Scientist: The target is a flavin reductase family protein from Burkholderiales.

Target sequence: MDIDLKTLDSSQQYKLLMSSVLPRPIALVTSLDRNGVINAAPFSLFNIMAASPPTVVIGIDARAPGTPKDTARNIQQTGEFVINLVNEPMADKMNLCASALDADVNELEHSGLTAVASVQVAPPRIAESPISLECSRLTALDIGNERSIIVGTIVHYHIKDQFYDVEKGYVLAEQMGLIARMHGRSWYSRTTDLFEVHRPDTSRYA

Starting minibinder: VELTLPSADYPAYVALRRRLRRLVREEGDDDPDSIPSLFDDPELAGAFSDEERERTIEQLKEVRRAMLR

Predicted structure:
């Protein structure tokens, strides 16, 4: 079957797309207001867009009350944020961050997550996260009054020592237990069920 | 060692970072001994324990190195 999205309302479009574009990586974003008050909120409209220059994108729903609107405002006002990747042990505390209702509420204090000072940017990173990405806003796109798309440059990288092989220079991805956002109201996926697809031999096409 | 702070103390830490940035980028200060003097402000002196102050000084030295790169 096929669907003209213009025949759907915004709730129907959201339900269709958020149940279809899976799995989605998760950014638990820390930011500061102009007074230095910490905000933390999770986003599943997130990805790496380039390795060089190191570039990320986050879609933020500006219509939602509380934390997501505060994140967009903070990034617009300060130009700085931290992306904290989320593993399974963090999942319940991440969801407590999503429940914050006021701009002045410190979501880390509410959730029990631990703020650690960043190096290049003012917002803290989250100590419990296996990987934190200090970011500077490169640009932002407003889509009506309802959504902001933030494009950021990664300026500093943090990884817990146990997840990095110093001798071989690579990330021990299978050990981090990163989770992904799935369909429905509350489903997440582990990233442990891997399979390999071998690259095709392309020499016969040259 | 990583600097962890209670969330209530983070605004005071941010104020210290902003003063350091002005000293380095706007006033041209490159003296690392100016970092302990940032705590001479009475409102900020009371926000940190002696151990937190020492860790914050070490963190601000790392921040300063990043600003000068």
């Amino acid at each position: 079957m096929d669907i003209d999205l213009k025949t759907l309302d915004s709730s129907q479009q959201y339900k269709l797309l958020m149940s279809s574009v899976l799995p989605r990586p998760i950014a638990l974003v820390t930011s500061l207001d102009r007074n230095g008050v910490i905000n933390a909120a999770p986003f599943s409209l997130f990805n790496i867009m380039a390795a060089s220059p190191p570039t990320v994108v986050i879609g933020i729903d500006a219509r939602a009350p509380g934390t997501p609107k505060d994140t967009a405002r903070n990034i617009q006002q300060t130009g700085e944020f931290v992306i904290n990747l989320v593993n399974e042990p963090m999942a319940d505390k991440m969801n407590l961050c999503a429940s914050a209702l006021d701009a002045d509420v410190n979501e880390l204090e509410h959730s029990g997550l631990t703020a650690v000072a960043s190096v290049q940017v003012a917002p803290p990173r989250i100590a419990e996260s296996p990987i934190s990405l200090e970011c500077s806003r490169l640009t932002a796109l407003d889509i009506g009054n309802e959504r902001s798309i933030i494009v950021g440059t990664i300026v500093h990288y943090h990884i817990k020592d146990q997840f990095y092989d110093v001798e071989k220079g690579y990330v021990l991805a299978e050990q981090m237990g990163l989770i992904a956002r799935m369909h429905g109201r509350s489903w997440y996926s582990r990233t442990t069920d891997l399979f390999e697809v071998h690259r095709p031999d392309t020499s016969r096409y040259a | 060692v990583e600097l962890t702070l209670p969330s209530a103390d983070y605004p005071a830490y941010v104020a210290l970072r902003r003063r350091l940035r002005r000293l380095v980028r706007e006033e041209g200060d490159d003296d690392p001994d100016s970092i302990p003097s940032l705590f001479d402000d009475p409102e900020l002196a009371g926000a940190f324990s002696d151990e937190e102050r020492e860790r914050t000084i070490e963190q601000l030295k790392e921040v300063r190195r990043a600003m000068l790169r």

All structures and binding outcomes here are computed, not measured. What do the binder changes S7A, Q59H and A66S do in the first round?

Colleague: The predicted effect is positive, and this becomes the working design. In the binder's first helix, A7 trades serine's hydrogen bond to target N106 for packing against target E109. In the fourth helix, H59 keeps glutamine's contacts with target A117 and the S118 backbone, while S66 stays peripheral. No single change can take the credit.

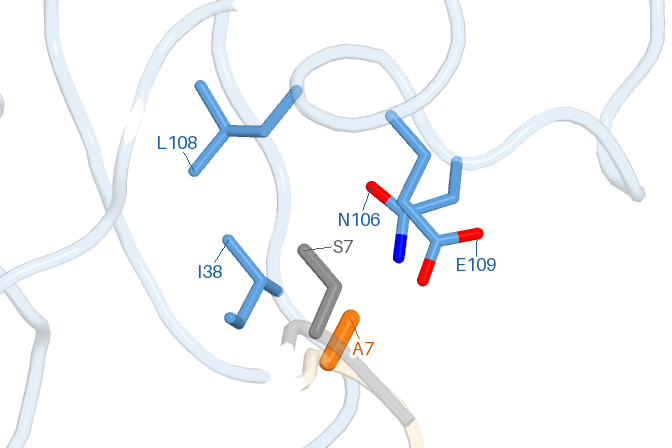
S7A near target N106 and E109, with the old side chain gray, the new one orange and target residues blue. Each close-up shows one of several predicted models, with close polar atoms joined by dashes; the text counts only contacts that most of the models share.

Scientist: What about A7R with R17N?

Colleague: Predicted affinity is much lower. R7 adds contacts with target D104 and N106, but N17, also in the first helix, loses arginine's hydrogen bonds to the target backbone at S118 and V119. Asparagine may be too short to reach it.

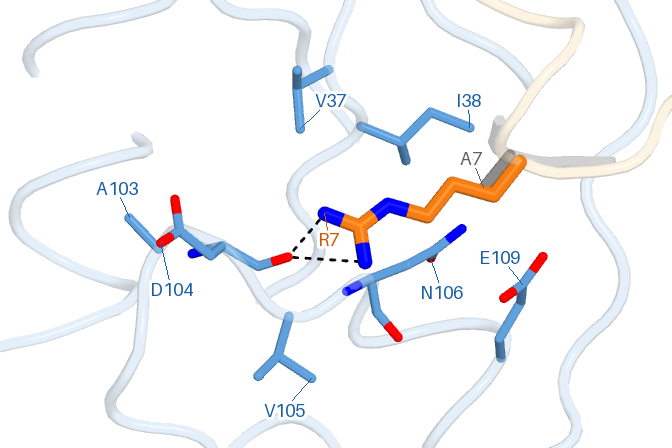
A7R beside target D104, N106 and E109.

Scientist: And R17Y with H59F?

Colleague: Predicted binding is about the same, so neither is kept. Y17 hydrogen-bonds to the target backbone at Q120 and V121 instead, suggesting that another long donor can stand in for arginine. F59 gives up the bond to target S118 but lies against A117 through V119.

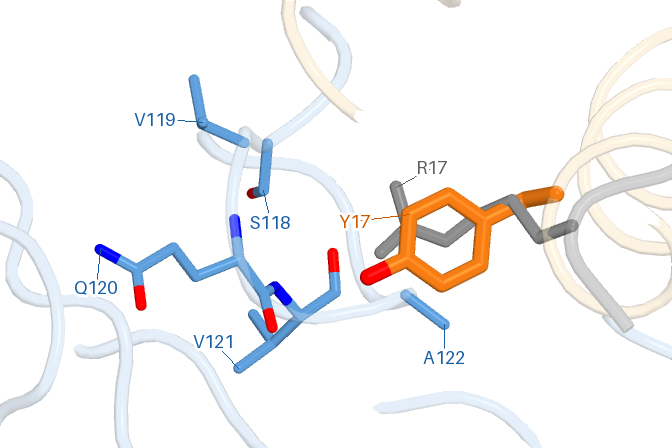
R17Y alongside target S118 through A122.

Scientist: How does a round of E2G, A7S and P11V go?

Colleague: The predicted effect is neutral, and the working design stays. In the binder's opening loop, G2 gives up packing against target V116 and a salt bridge to R125. S7 hydrogen-bonds to target E109, while V11 only grazes target G36, where proline rested. The lost contacts may be dispensable, or offset by those binder Y10 gains.

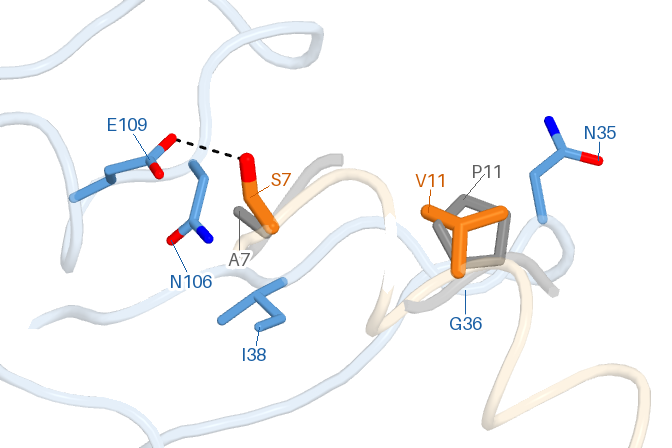
A7S and P11V near target N35, G36, N106 and E109.

Scientist: What happens with Y10S and E62I?

Colleague: They are predicted to diminish binding sharply. In the working design, Y10 in the first helix sits against target I38 and P124, and E62 in the fourth against target V119. The variant cannot be placed reliably, so its contacts are unknown. Removing an aromatic ring from a hydrophobic patch is a plausible cause, though E62I may contribute.

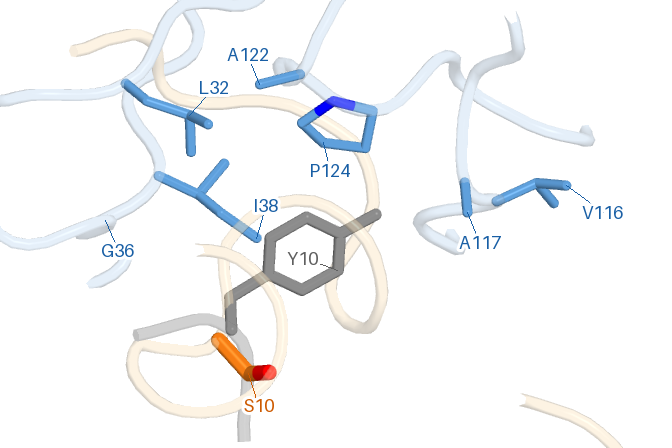
Y10S overlaid on the earlier design's pose, near target L32, I38 and P124.

Scientist: How about E2N, L3E and S66D?

Colleague: This is a far poorer predicted binder, with no dependable placement. The original L3, in the opening loop, packs against target A117 and pairs with it backbone to backbone. Since E2 has been replaced without a net penalty and S66 is peripheral, I suspect the charge at binder position 3.

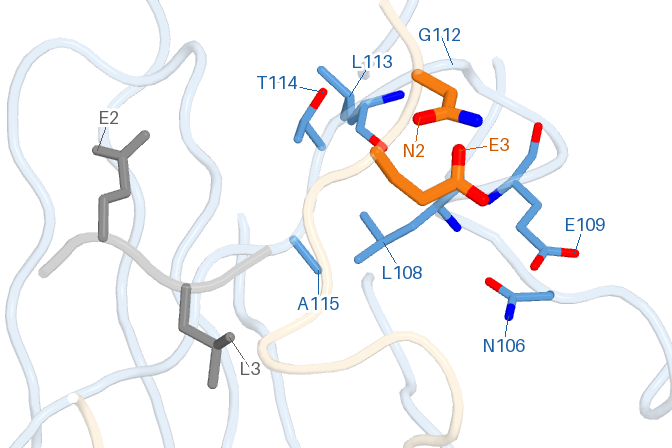
L3E and E2N superimposed on the earlier pose, with target E109, T114 and A115.

Scientist: What comes of E2W, P11Q and S66L?

Colleague: The predicted effect is negative. W2 replaces the salt bridge with packing on target V116, R125 and A127, Q11 bonds to the target's N35 backbone, and L66 reaches target V119. However, binder E62 loses that same valine, and binder R17 loses its bond to target S118. Added contacts need not add up to an improvement.

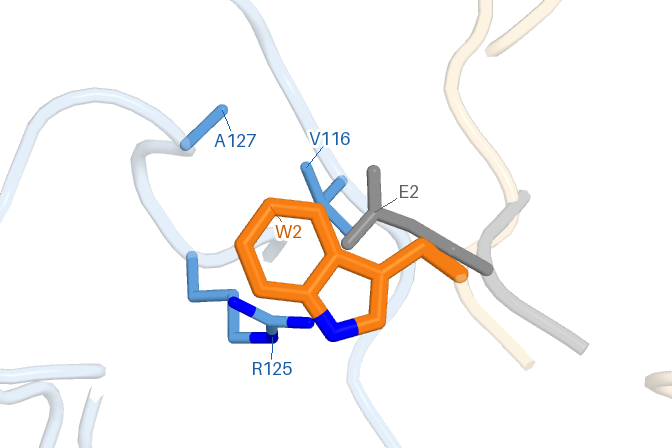
E2W beside target V116, R125 and A127.

Scientist: And L3V, L5G and R17K?

Colleague: Predicted affinity is far lower, and the binding arrangement is uncertain. Valine shortens the side chain that met target A117, glycine may loosen the loop near target A115, and lysine keeps arginine's charge without the branched group that bonded to the target backbone. Any of these could matter.

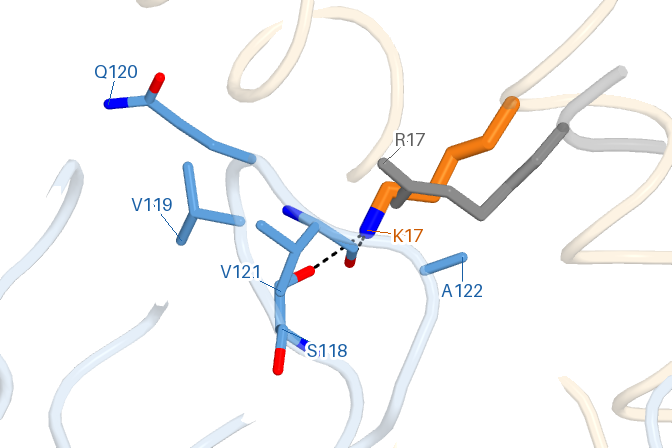
R17K next to target S118 through A122.

Scientist: What does the round with E2G, R18Q and R21K give?

Colleague: Predicted affinity is essentially unchanged, so none carries forward. The salt bridge to target R125 goes again, Q18 loses arginine's hydrogen bond to the target's R34 backbone, and K21 drops a glancing contact with target E80 and Q120. These interactions appear secondary.

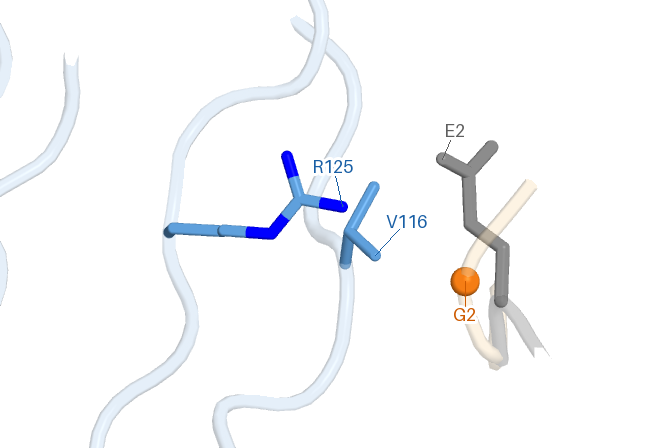
E2G near target V116 and R125.

Scientist: Suppose the changes are E2V, L3K and P11L?

Colleague: The predicted effect is strongly negative. K3 loses both the packing and the backbone bond with target A117. V2 only brushes target V116, while L11 still meets target G36. The loop has largely let go, which fits a preference for leucine at binder position 3 without isolating it.

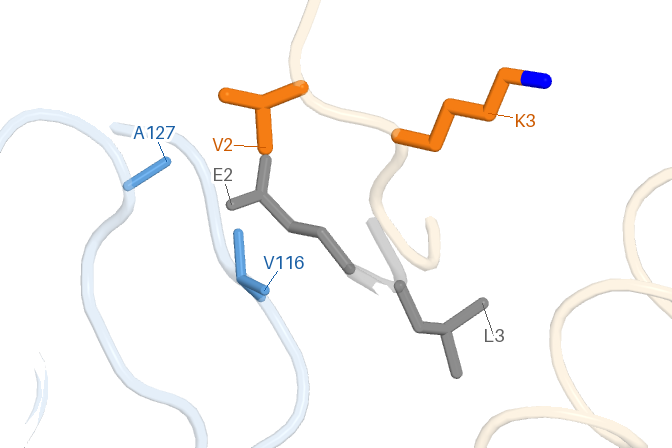
E2V and L3K near target V116 and A127, with the old binder laid onto the new pose.

Scientist: What about A8I, R17S and S66G?

Colleague: They make a much poorer predicted binder, without a trustworthy pose. Binder A8 and S66 had only marginal contacts, so suspicion falls on serine being too short to replace R17's bonds to the target backbone. Glycine could also weaken the fourth helix.

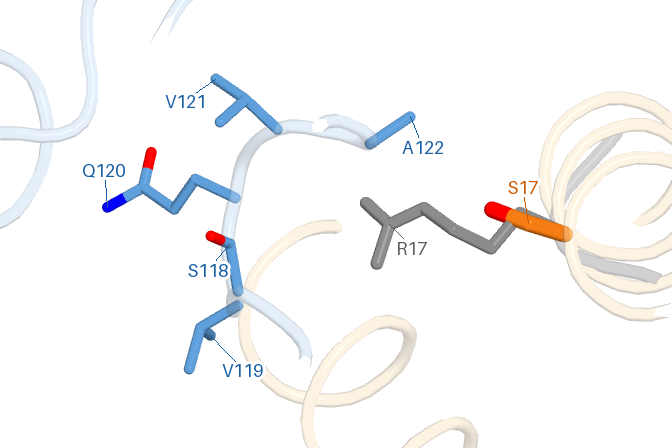
R17S overlaid on the earlier pose, beside target S118 through A122.

Scientist: How do E2Y, L5Y and E62R fare?

Colleague: They are predicted to diminish binding. Y2 lies against target V116 and R125 without the salt bridge, Y5 only skims target A115 and A117, and R62 meets target V119 as glutamate did. Binder R17 loses its bond to target S118, but similar losses were tolerated earlier, so the contacts don't clearly explain this.

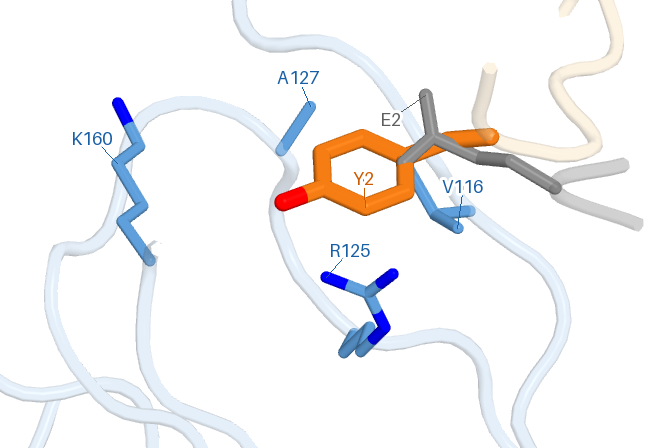
E2Y among target V116, R125, A127 and K160.

Scientist: And L5G paired with A7Q?

Colleague: Predicted affinity is lower. Neither new residue holds a steady contact, so alanine's packing against target E109 is gone. Binder E2 also releases target V116 and R125, and binder L3 loses its backbone bond to target A117. Glycine's flexibility may unsettle the whole loop, though Q7 could share the blame.

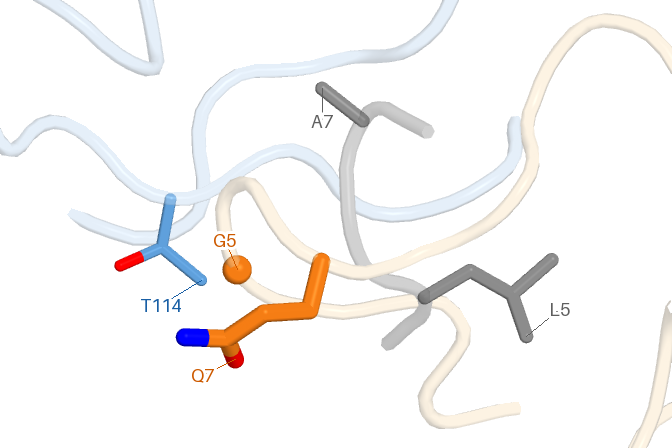
A7Q and L5G with target T114, the old binder superimposed on the new pose.

Scientist: What if A7Q comes with R18D and H59W?

Colleague: The predicted effect is heavily negative, and no reliable pose emerges. Glutamine again replaces the small residue beside target E109, aspartate reverses the charge near the target's R34 backbone, and tryptophan may be too bulky where histidine and phenylalanine both fit against target A117. Their effects can't be separated.

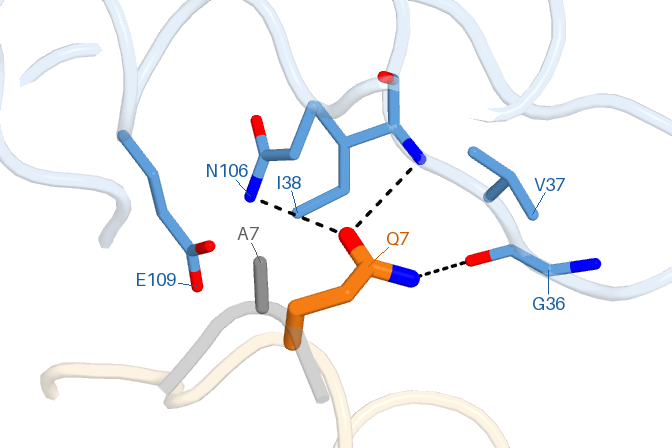
A7Q near target I38, N106 and E109.

Scientist: What about A47E with E62R?

Colleague: The pair is predicted to boost binding, and both enter the working design. E47, in the third helix, has no lasting target contact, just like alanine, and R62 keeps the packing against target V119. Binder Y10 gains contact with target L32 and a bond to the A122 backbone, while binder R17 loses its bond to target S118. Those shifts also occur in poorer variants, so the contacts leave the gain unexplained.

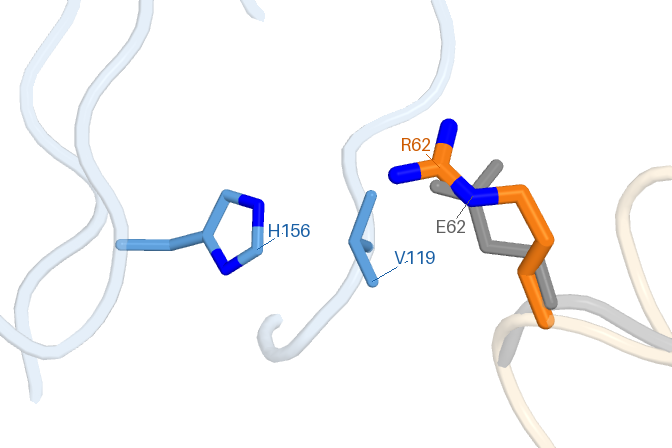
E62R beside target V119 and H156.

Scientist: How does a round of T4V and S66A turn out?

Colleague: Predicted binding is about level with the new working design, which stays. Before and after, binder position 4 only brushes target T114 through V116, and position 66 target V119 and Q120. Neither hydroxyl seems to contribute much.

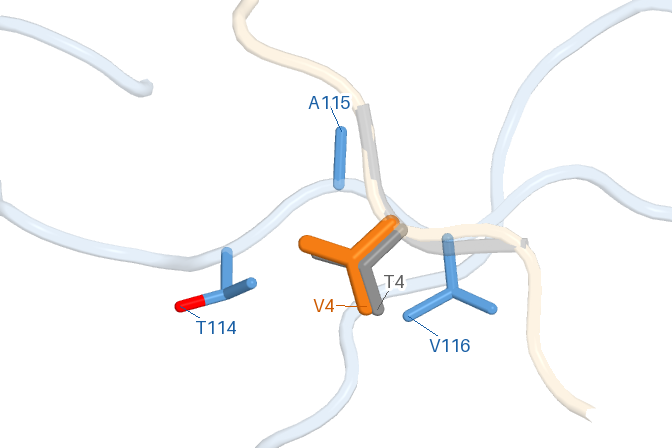
T4V alongside target T114, A115 and V116.

Scientist: And Y10R with V14G?

Colleague: Predicted affinity is much lower, and the variant has no credible placement. Y10 had covered target L32, I38 and P124 and bonded to the A122 backbone, while V14 rested on target G36. A charged side chain probably suits that hydrophobic patch poorly, and glycine both removes packing and may destabilize the first helix.

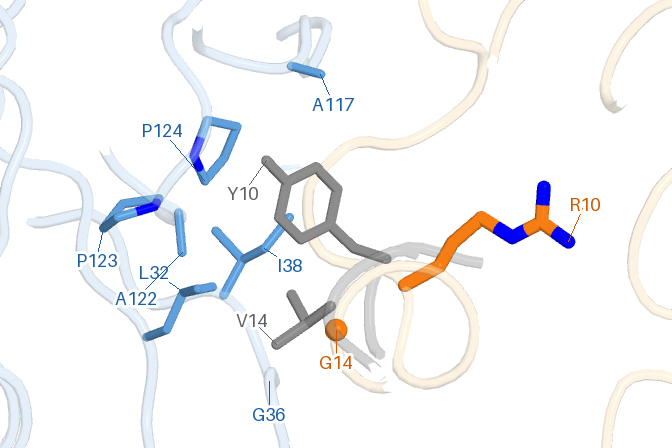
Y10R and V14G overlaid on the earlier pose, near target L32, G36, I38 and P124.

Scientist: Which design is best overall?

Colleague: The one carrying S7A, A47E, Q59H, E62R and A66S. It is a better predicted binder than the start, with a confidently modelled interface.

Final sequence: VELTLPAADYPAYVALRRRLRRLVREEGDDDPDSIPSLFDDPELAGEFSDEERERTIEHLKRVRRSMLR

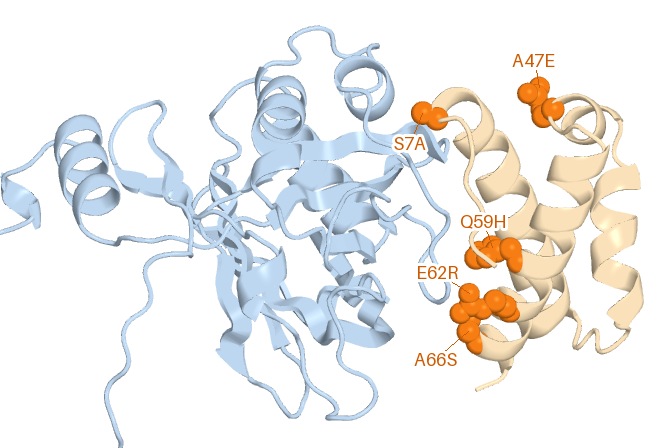
The whole final complex, with the target pale blue, the binder pale orange and side chains that differ from the start as orange spheres.

Scientist: So what does this target want from a binder?

Colleague: The predictions favor hydrophobic packing combined with hydrogen bonds to the target backbone from A115 to A122. Because changes always came in groups, each preference is an inference. Binder positions 3, 10 and 17 appear to carry the interface: leucine at 3 against target A117, tyrosine at 10 over target L32, I38 and P124, and arginine or tyrosine at 17 to reach the target backbone.

Around these, the predictions favor leucine at binder position 5, whose backbone pairs with target A115 in the final design, a small alanine or serine at 7, valine at 14, and histidine or phenylalanine at 59. Arginine at 62 is favored together with glutamate at 47. Positions 2, 4, 18, 21 and 66 tolerate at least some substitution. The predictions argue against charge at 3, glycine at 5 or 14, long side chains at 7, losing the ring at 10, and short residues or lysine at 17.